Client: The target is the Lipocln_cytosolic_FA-bd_dom domain-containing protein from Macrostomum lignano.

Target sequence: MQENQQMFGVWKAYKSENMAAVLEKAGAPWMARKMGANATPTVTLTRVDDKQIKMTTKSAIFSMDQIFVVGEIVEFKPPFQNESQTFLTEWTDDGRLIFFQGPAGSDVKNTGIKQIRSLEPNGEMLVTSIQGDVTGYRWFKREN

Starting minibinder: MITLKELIQALLNNPNVLAGVRKFAEEHPDYADIAGFDDEKLKEEYEKIEMKFFGKYPLLLQEADFSEEGIAKIAESD

Folding the sequences together gives this model.
Amino acid sequence: MQENQQMFGVWKAYKSENMAAVLEKAGAPWMARKMGANATPTVTLTRVDDKQIKMTTKSAIFSMDQIFVVGEIVEFKPPFQNESQTFLTEWTDDGRLIFFQGPAGSDVKNTGIKQIRSLEPNGEMLVTSIQGDVTGYRWFKREN
Amino acid sequence: MITLKELIQALLNNPNVLAGVRKFAEEHPDYADIAGFDDEKLKEEYEKIEMKFFGKYPLLLQEADFSEEGIAKIAESD
């Protein structure tokens, strides 16, 4: 397990590949597909403390924070929903950051749902989204 | 700053968006039973569908486009 401090910062997406297929595999309805397939969001990763990472998406009209605890299974309930989701967040040996997700109480590493954040040699972030046997990609440039 | 629910509600009040939703429902068997709803019932029931999806997949919500440009693209399909 090897932390990579260069993961933290403000990141702007500029290119996507196969995210429409990921959204379809997840069962996305029409708006979610249109909002997500070729999106160029700004996502901020913040180190809150030794174990906690905050992920923030923010625009002029909408904001959402989510806290992840490295090495610990956590239940997250979005503010607009009563149902929680299970997360486990881990650093890989080569400094990538993996977010495992599943339904509340699931065996979170074996759901087939995960997101992997990697730093490319050019300093960009590659986000790999996995939904079962479908994989999509989104590339981010650092803005700060 | 508005909530996700308020954003979805505002989008569904756009006739082009609602037409796109109806076309989507007609084309996807899982949604066939809502395709025939009148406009007001379609708005109400469809909002719940979008909210349930984003609640189930918060990481996909984090990477959705909430910019003014991104929101404008939603209405362009019609």
């Amino acid at each position: 397990m090897q932390e990579n401090q260069q993961m933290f910062g403000v990141w702007k997406a500029y290119k996507s590949e196969n995210m429409a297929a990921v959204l379809e595999k997840a069962g996305a309805p029409w708006m979610a597909r249109k909002m997500g397939a070729n999106a160029t969001p700004t996502v901020t990763l913040t180190r809150v403390d030794d174990k906690q990472i905050k992920m923030t998406t923010k625009s002029a009209i909408f904001s959402m924070d989510q806290i992840f605890v490295v090495g610990e299974i956590v239940e997250f309930k979005p503010p607009f929903q009563n149902e929680s989701q299970t997360f486990l967040t881990e650093w890989t040996d080569d400094g990538r950051l993996i977010f495992f997700q599943g339904p509340a109480g699931s065996d979170v590493k074996n759901t087939g749902i995960k997101q992997i954040r990697s730093l490319e040699p050019n300093g960009e972030m590659l986000v790999t989204s996995i939904q079962g046997d479908v994989t999509g990609y989104r590339w981010f440039k650092r803005e700060n | 700053m508005i909530t996700l629910k308020e954003l979805i509600q505002a989008l569904l009040n756009n006739p082009n968006v609602l037409a796109g939703v109806r076309k989507f429902a007609e084309e996807h068997p899982d949604y066939a039973d809502i395709a025939g709803f009148d406009d007001e019932k379609l708005k109400e029931e469809y909002e719940k569908i979008e909210m349930k999806f984003f609640g189930k997949y918060p990481l996909l919500l984090q990477e959705a486009d909430f910019s003014e440009e991104g929101i404008a693209k939603i209405a362009e399909s019609d």

Consultant: Every structure and effect here comes from comparing computer predictions, not from measurement.

Client: Would E50D/M51N/L60T strengthen the binder's grip on the target?

Consultant: No, the predicted grip is far weaker, so the starting design remains our template, the best so far. In its third helix, E50 hydrogen-bonds to the backbone of target M31 and A32, and M51 touches target F80; in its fourth, L60 meets target L23. Shorter, polar side chains may serve these mostly greasy sites poorly, but the variant has no reliable pose to inspect.

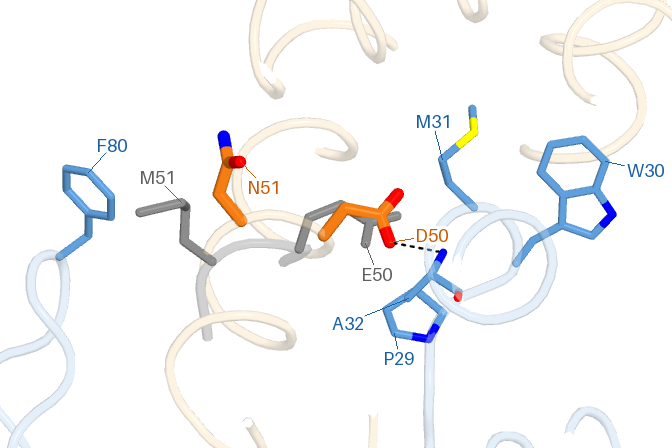
E50D/M51N beside target P29, W30, M31, A32 and F80, with old side chains gray, new ones orange and target residues blue. Dashes in these pictures mark polar contacts in a single prediction; the text goes by what most predictions agree on, which may be fewer bonds.

Client: How does L59Q/E63L/F66D affect affinity?

Consultant: Predicted affinity falls sharply. In the binder's fourth helix, Q59 loses the leucine's contacts with target F68 and F87, and L63 cannot keep the salt bridges to target R117 and R138. Binder loop residue 66 also leaves target M35 and F62. Polar groups replace greasy ones and a greasy group replaces a charge, so each replacement is a plausible mismatch.

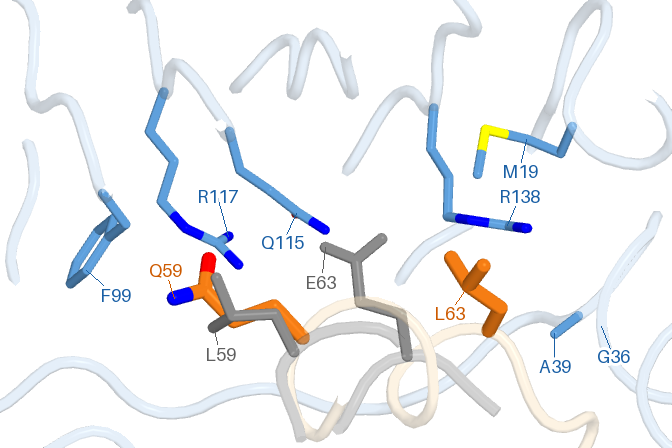
E63L and L59Q with target M19, F99, Q115, R117 and R138.

Client: Is K56G/Y57S/Q62E better, worse or a tie?

Consultant: Much worse, by prediction. Binder residue 56 loses its backbone hydrogen bond to target Q101, and S57 gives up the tyrosine's hold on target A26 and Q131. Binder Q62 hydrogen-bonds to the strand backbone at target M55 and T57, whereas E62 sits against target P41. Glutamate lacks glutamine's side-chain donor, which may contribute.

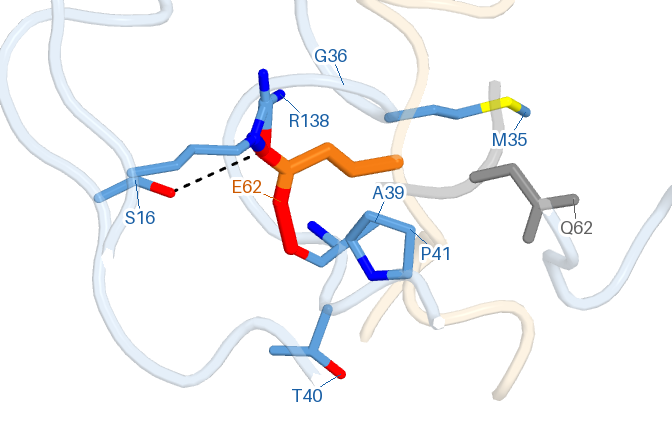
Q62E near target M35, T40, P41 and R138, with the old binder laid onto the new pose.

Client: Does F24V/Y46K/K56N damage binding?

Consultant: It does; predicted binding suffers badly. Binder F24, in the second helix, lies against target P29, W30 and R33, while Y46, in the third, touches target P29 and bonds to the W30 backbone. Removing both rings probably strips cover from this patch, though no dependable pose emerges and K56N may contribute.

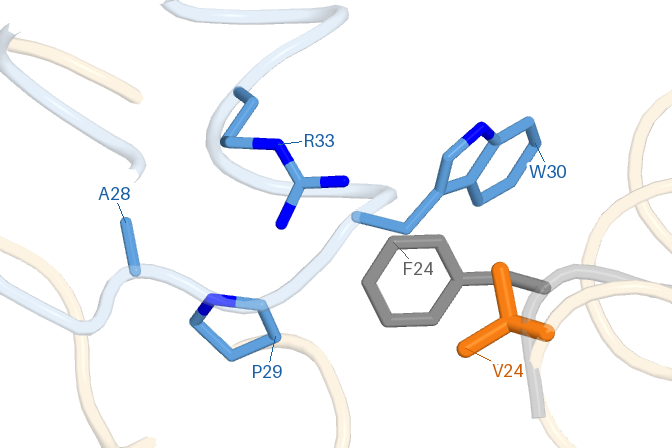
F24V with target A28, P29, W30 and R33.

Client: Could T3S/P58I/L60A boost affinity?

Consultant: No, it likely reduces binding greatly, and the model cannot place the variant with confidence. Binder T3 only grazes the target, but P58 nestles against target F76, Q85 and F87, and L60 against target L23. Isoleucine may disturb the start of the fourth helix, where proline fits naturally, and alanine offers less packing surface.

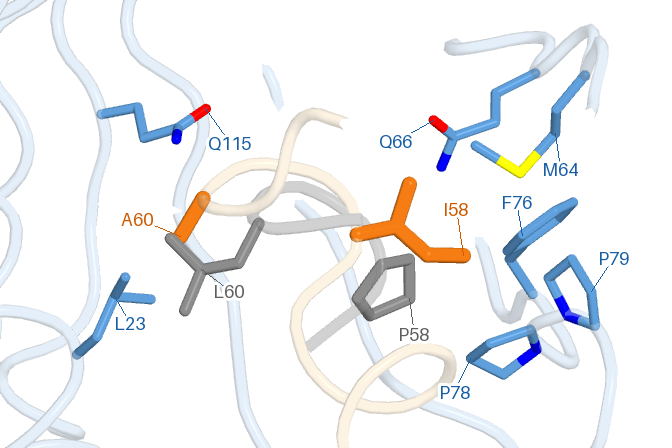
P58I and L60A with target L23, M64, F76 and P78.

Client: Would T3M/F54V/F66L tighten the grip?

Consultant: No, it loosens considerably in the prediction. Binder F54, in the third helix, spans target A32, M35 and F80; valine holds none of them. L66 touches target I61 instead of M35 and F62. Binder M3 also reaches target I61, but that apparently cannot offset two lost rings.

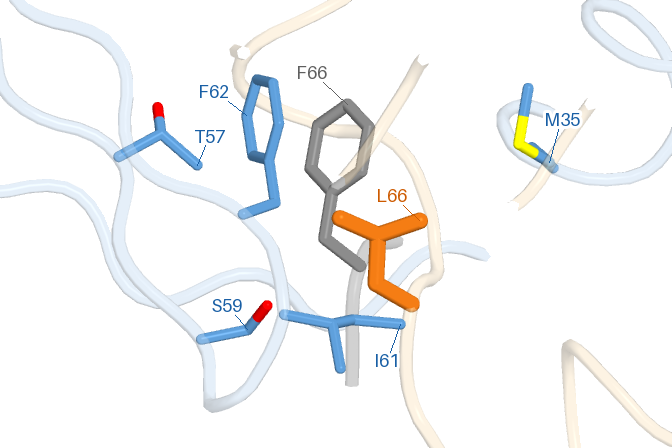
F66L with target M35, T57, S59, I61 and F62.

Client: What is the effect of I2A/L4R/P58A on affinity?

Consultant: A large predicted decrease. The binder's N-terminus loses its backbone pairing with target I61, and R4 abandons the leucine's place against target F62 and F80, an unwelcoming spot for a charge. Binder A58 touches target M64 instead of F76, Q85 and F87. Either region could explain the decline.

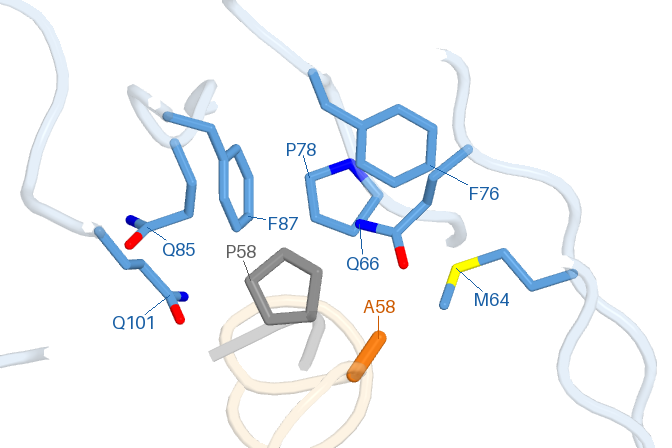
P58A with target M64, F76, Q85 and F87.

Client: How would you tag V17A/Y57W/L60F: better, worse or tie?

Consultant: Far worse, as modelled. Binder A17 still touches target W30, and F60 adds target V22 to L23. However, W57 trades target A26 and the Q131 hydrogen bond for Q101 and I113, and the binder's N-terminus slips off target I61. The larger rings may push the binder out of position.

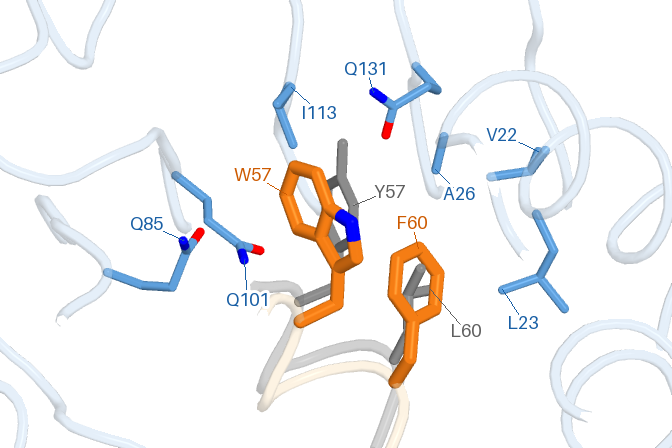
L60F and Y57W with target V22, L23, A26, Q101, I113 and Q131.

Client: Assess whether F24H/K56R/I74L harms binding.

Consultant: It does; computed binding is weaker, though less drastically. Binder H24 keeps target P29 and W30 but loses R33, R56 keeps the backbone bond to target Q101, and L74, in the fifth helix, gains target M31 and K34. Binder F54 loses target M35. These small shifts don't clearly explain the outcome.

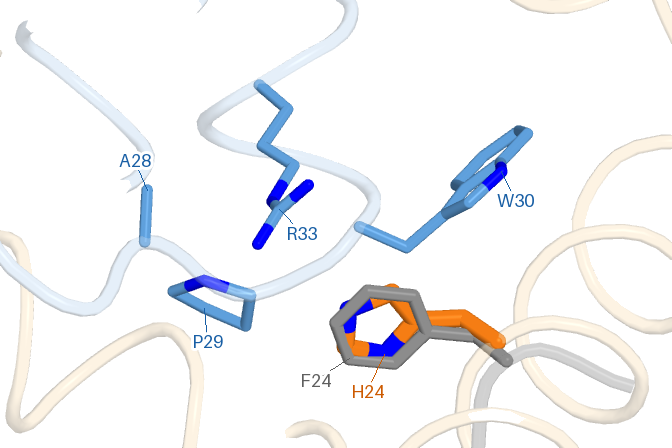
F24H with target A28, P29, W30 and R33.

Client: Might L11P/F54M/L61K improve binding?

Consultant: No, expect a steep drop, with no trustworthy pose. Proline probably disrupts the binder's first helix, where L11 touches target M31. Methionine removes the ring at binder 54, and lysine brings a charge to where binder L61 meets hydrophobic target M64 and F80.

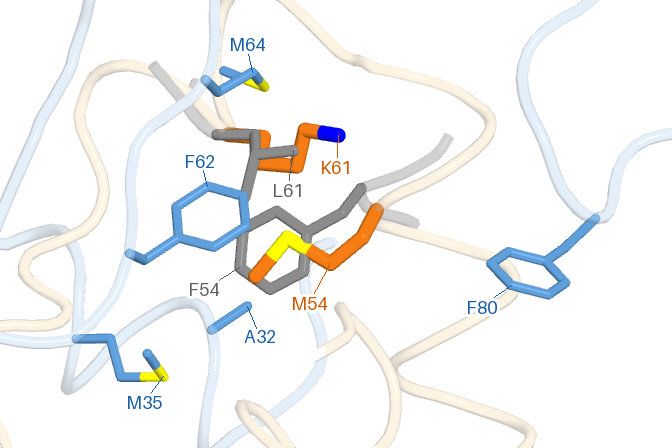
L61K and F54M with target A32, M35, F62, M64 and F80.

Client: Would F24L/E50N/G55A strengthen the hold?

Consultant: No, the modelled hold is much weaker. Binder L24 retains only target W30, and N50 still touches target P29 and M31 but loses glutamate's hydrogen bonds. Binder A55 adds a methyl against target P78 and P79, possibly crowding that loop. Their separate effects are unknown.

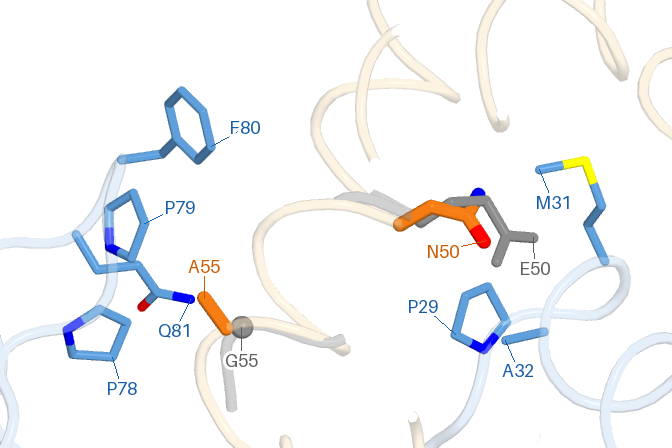
E50N and G55A with target P29, M31, A32, P78 and P79.

Client: Evaluate the effect of M51Q/F53L/L59F on affinity.

Consultant: Computed affinity drops heavily, and the pose is uncertain. Binder F53 covers the target's A26 to P29 stretch and A32, a broad surface for leucine to match. Binder L59 sits among target M55, F68, F87 and Q115, where a ring may not fit, and Q51 puts an amide where methionine meets target F80.

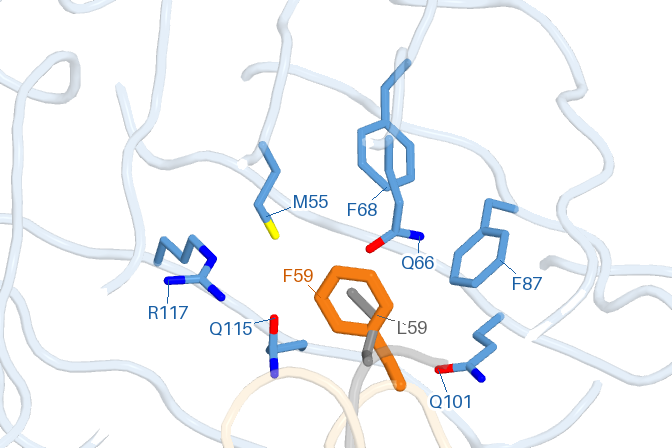
L59F with target M55, F68, F87 and Q115.

Client: Better, worse or tie for L11M/G20V/I74M?

Consultant: Worse by a wide predicted margin. Binder M11 keeps target M31 and V20 gains target W30, but binder V17, V21 and M74 all lose that tryptophan. The packing around it seems to be rearranged at a net cost.

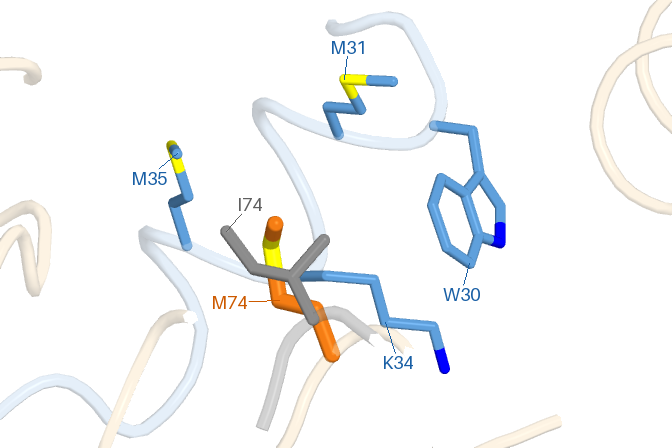
I74M with target W30, M31, K34 and M35.

Client: Is Y31T/L60V/S77Q damaging to binding?

Consultant: Yes, severely so in the prediction. Binder V60 still touches target L23, and Q77 still hydrogen-bonds to target K34. Binder loop residue 31 loses only a glancing contact with target G27 and P29, while binder Y46 leaves target P29 and L4 leaves target F62. The contacts don't account well for so large a loss.

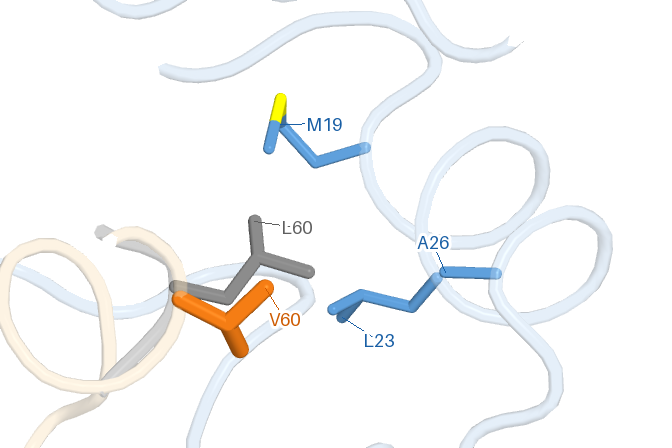
L60V with target M19, L23 and A26.

Client: Could M51L/Q62H/E63Q raise affinity?

Consultant: Yes, it likely boosts binding, and this variant becomes the template. Binder L51 keeps target F80 and adds a backbone hydrogen bond to target Q81. H62 lies against target M55, T57 and M64 and hydrogen-bonds to T57 and Q66. Q63 exchanges the salt bridges for hydrogen bonds to target S129 and R138. Neutral polar groups may suit this partly greasy strand surface, though no replacement can be credited alone.

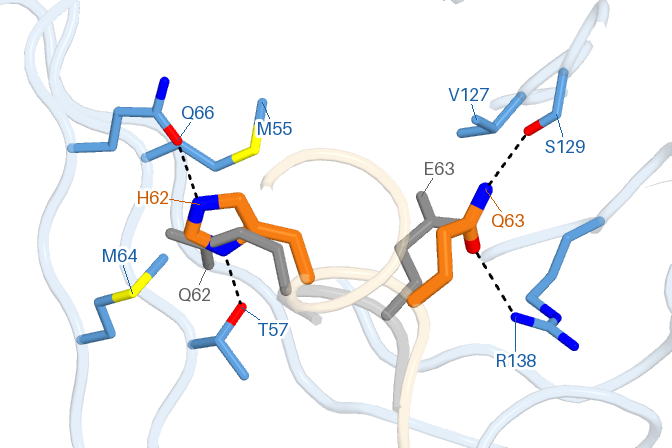
Q62H and E63Q with target M55, T57, M64, Q66, S129 and R138.

Client: Would E50L/K56G/L59F give the new template a firmer grip?

Consultant: No, a far weaker one is predicted, without a credible pose. Leucine cannot make binder E50's side-chain bonds, glycine may loosen the end of the third helix near target Q101, and F59 may crowd target F68 and F87. K56G and L59F each appear in an earlier poor variant, but never alone.

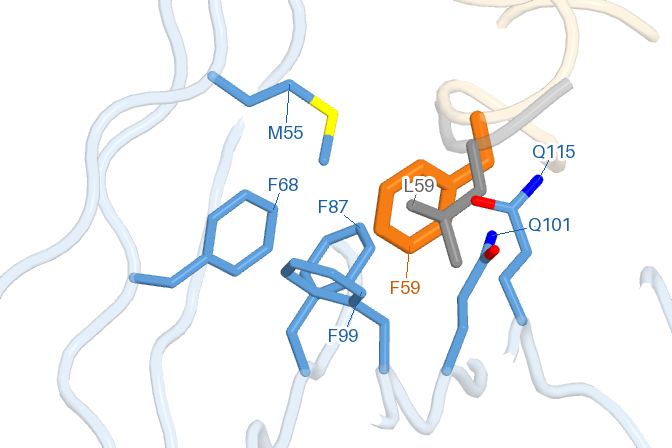
L59F with target M55, F68, F87, F99 and Q115.

Client: What does G20K/E50M/E68K do to affinity?

Consultant: Predicted affinity increases, making this the template. Binder M50 gives up the hydrogen bonds but packs against target P29, M31 and A32, while binder Y46 gains a bond to the target's M31 backbone. K20 rests on target W30 and K68 on target I61, presumably through their hydrocarbon stems. Glutamate's bonds are thus dispensable here; a long, unbranched side chain may matter more, although the three replacements share the gain.

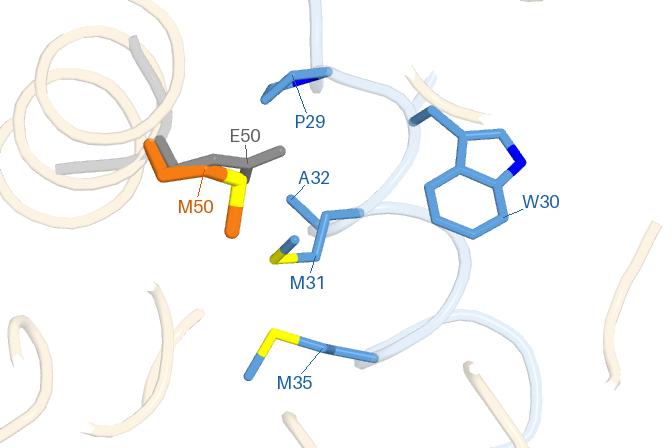
E50M with target P29, W30, M31, A32 and M35.

Client: And your tag for L51M/Y57V/H62S: better, worse or tie?

Consultant: Worse, according to the model, so the template stays. Binder M51 keeps target F80 but loses the Q81 bond, and V57 only skims target A26 and Q131. S62 finds a hydrogen bond to target R117 but gives up target T57, M64 and Q66. The smaller side chains at 57 and 62 probably leave their sites underfilled.

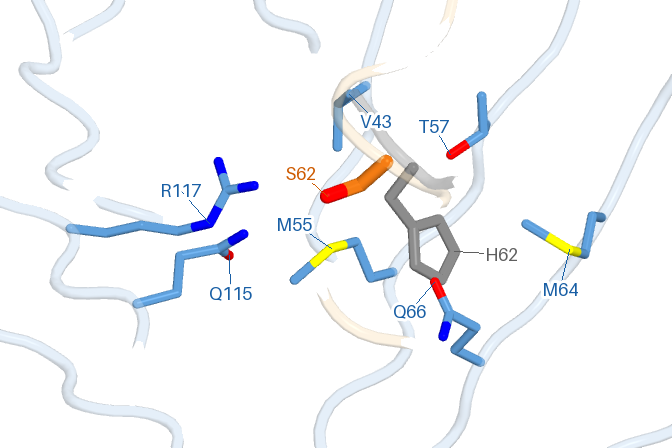
H62S with target M55, T57, M64, Q66 and R117.

Client: Which design is best overall?

Consultant: The one combining M51L/Q62H/E63Q with G20K/E50M/E68K. It is predicted to bind far better than the start, with a confidently modelled interface.

Final sequence: MITLKELIQALLNNPNVLAKVRKFAEEHPDYADIAGFDDEKLKEEYEKIMLKFFGKYPLLLHQADFSKEGIAKIAESD

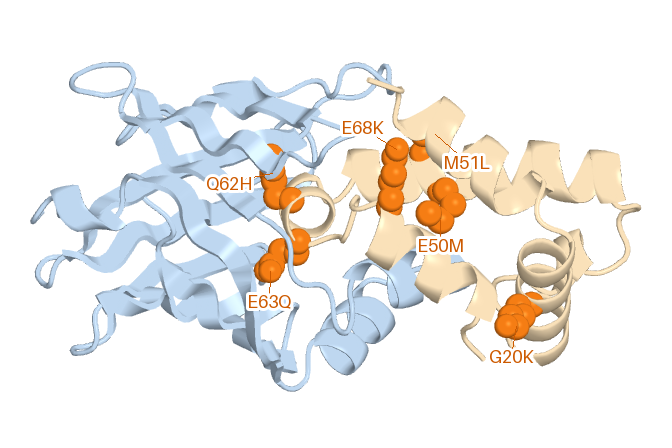
The whole final complex, with the target pale blue, the binder pale orange and side chains that differ from the start as orange spheres.

Client: What does this target want from a binder?

Consultant: The predictions favor a fourth helix fitted closely to the target's strands, with compact P58 and L59 against target F76, F68 and F87, and hydrophobic L61 against target M64 and F80. Beside them, they favor neutral hydrogen-bonding side chains: H62 for target T57 and Q66, and Q63 for target S129 and R138.

Around the target's A26 to M35 segment, they favor binder aromatics at 24, 46, 53, 54, 57 and 66, with methionine at 50 and lysine at 20. Binder L4 and L51 cover target F80, while I2 and K68 hold target I61.

They disfavor shrinking those aromatics, putting charges at binder 4, 61 or 66, short polar residues at 50 and 51, and larger rings at 57, 59 or 60. Substitutes for P58 and L60 also appear only in poor variants. Because every variant carries several replacements, these preferences are inferences from combinations.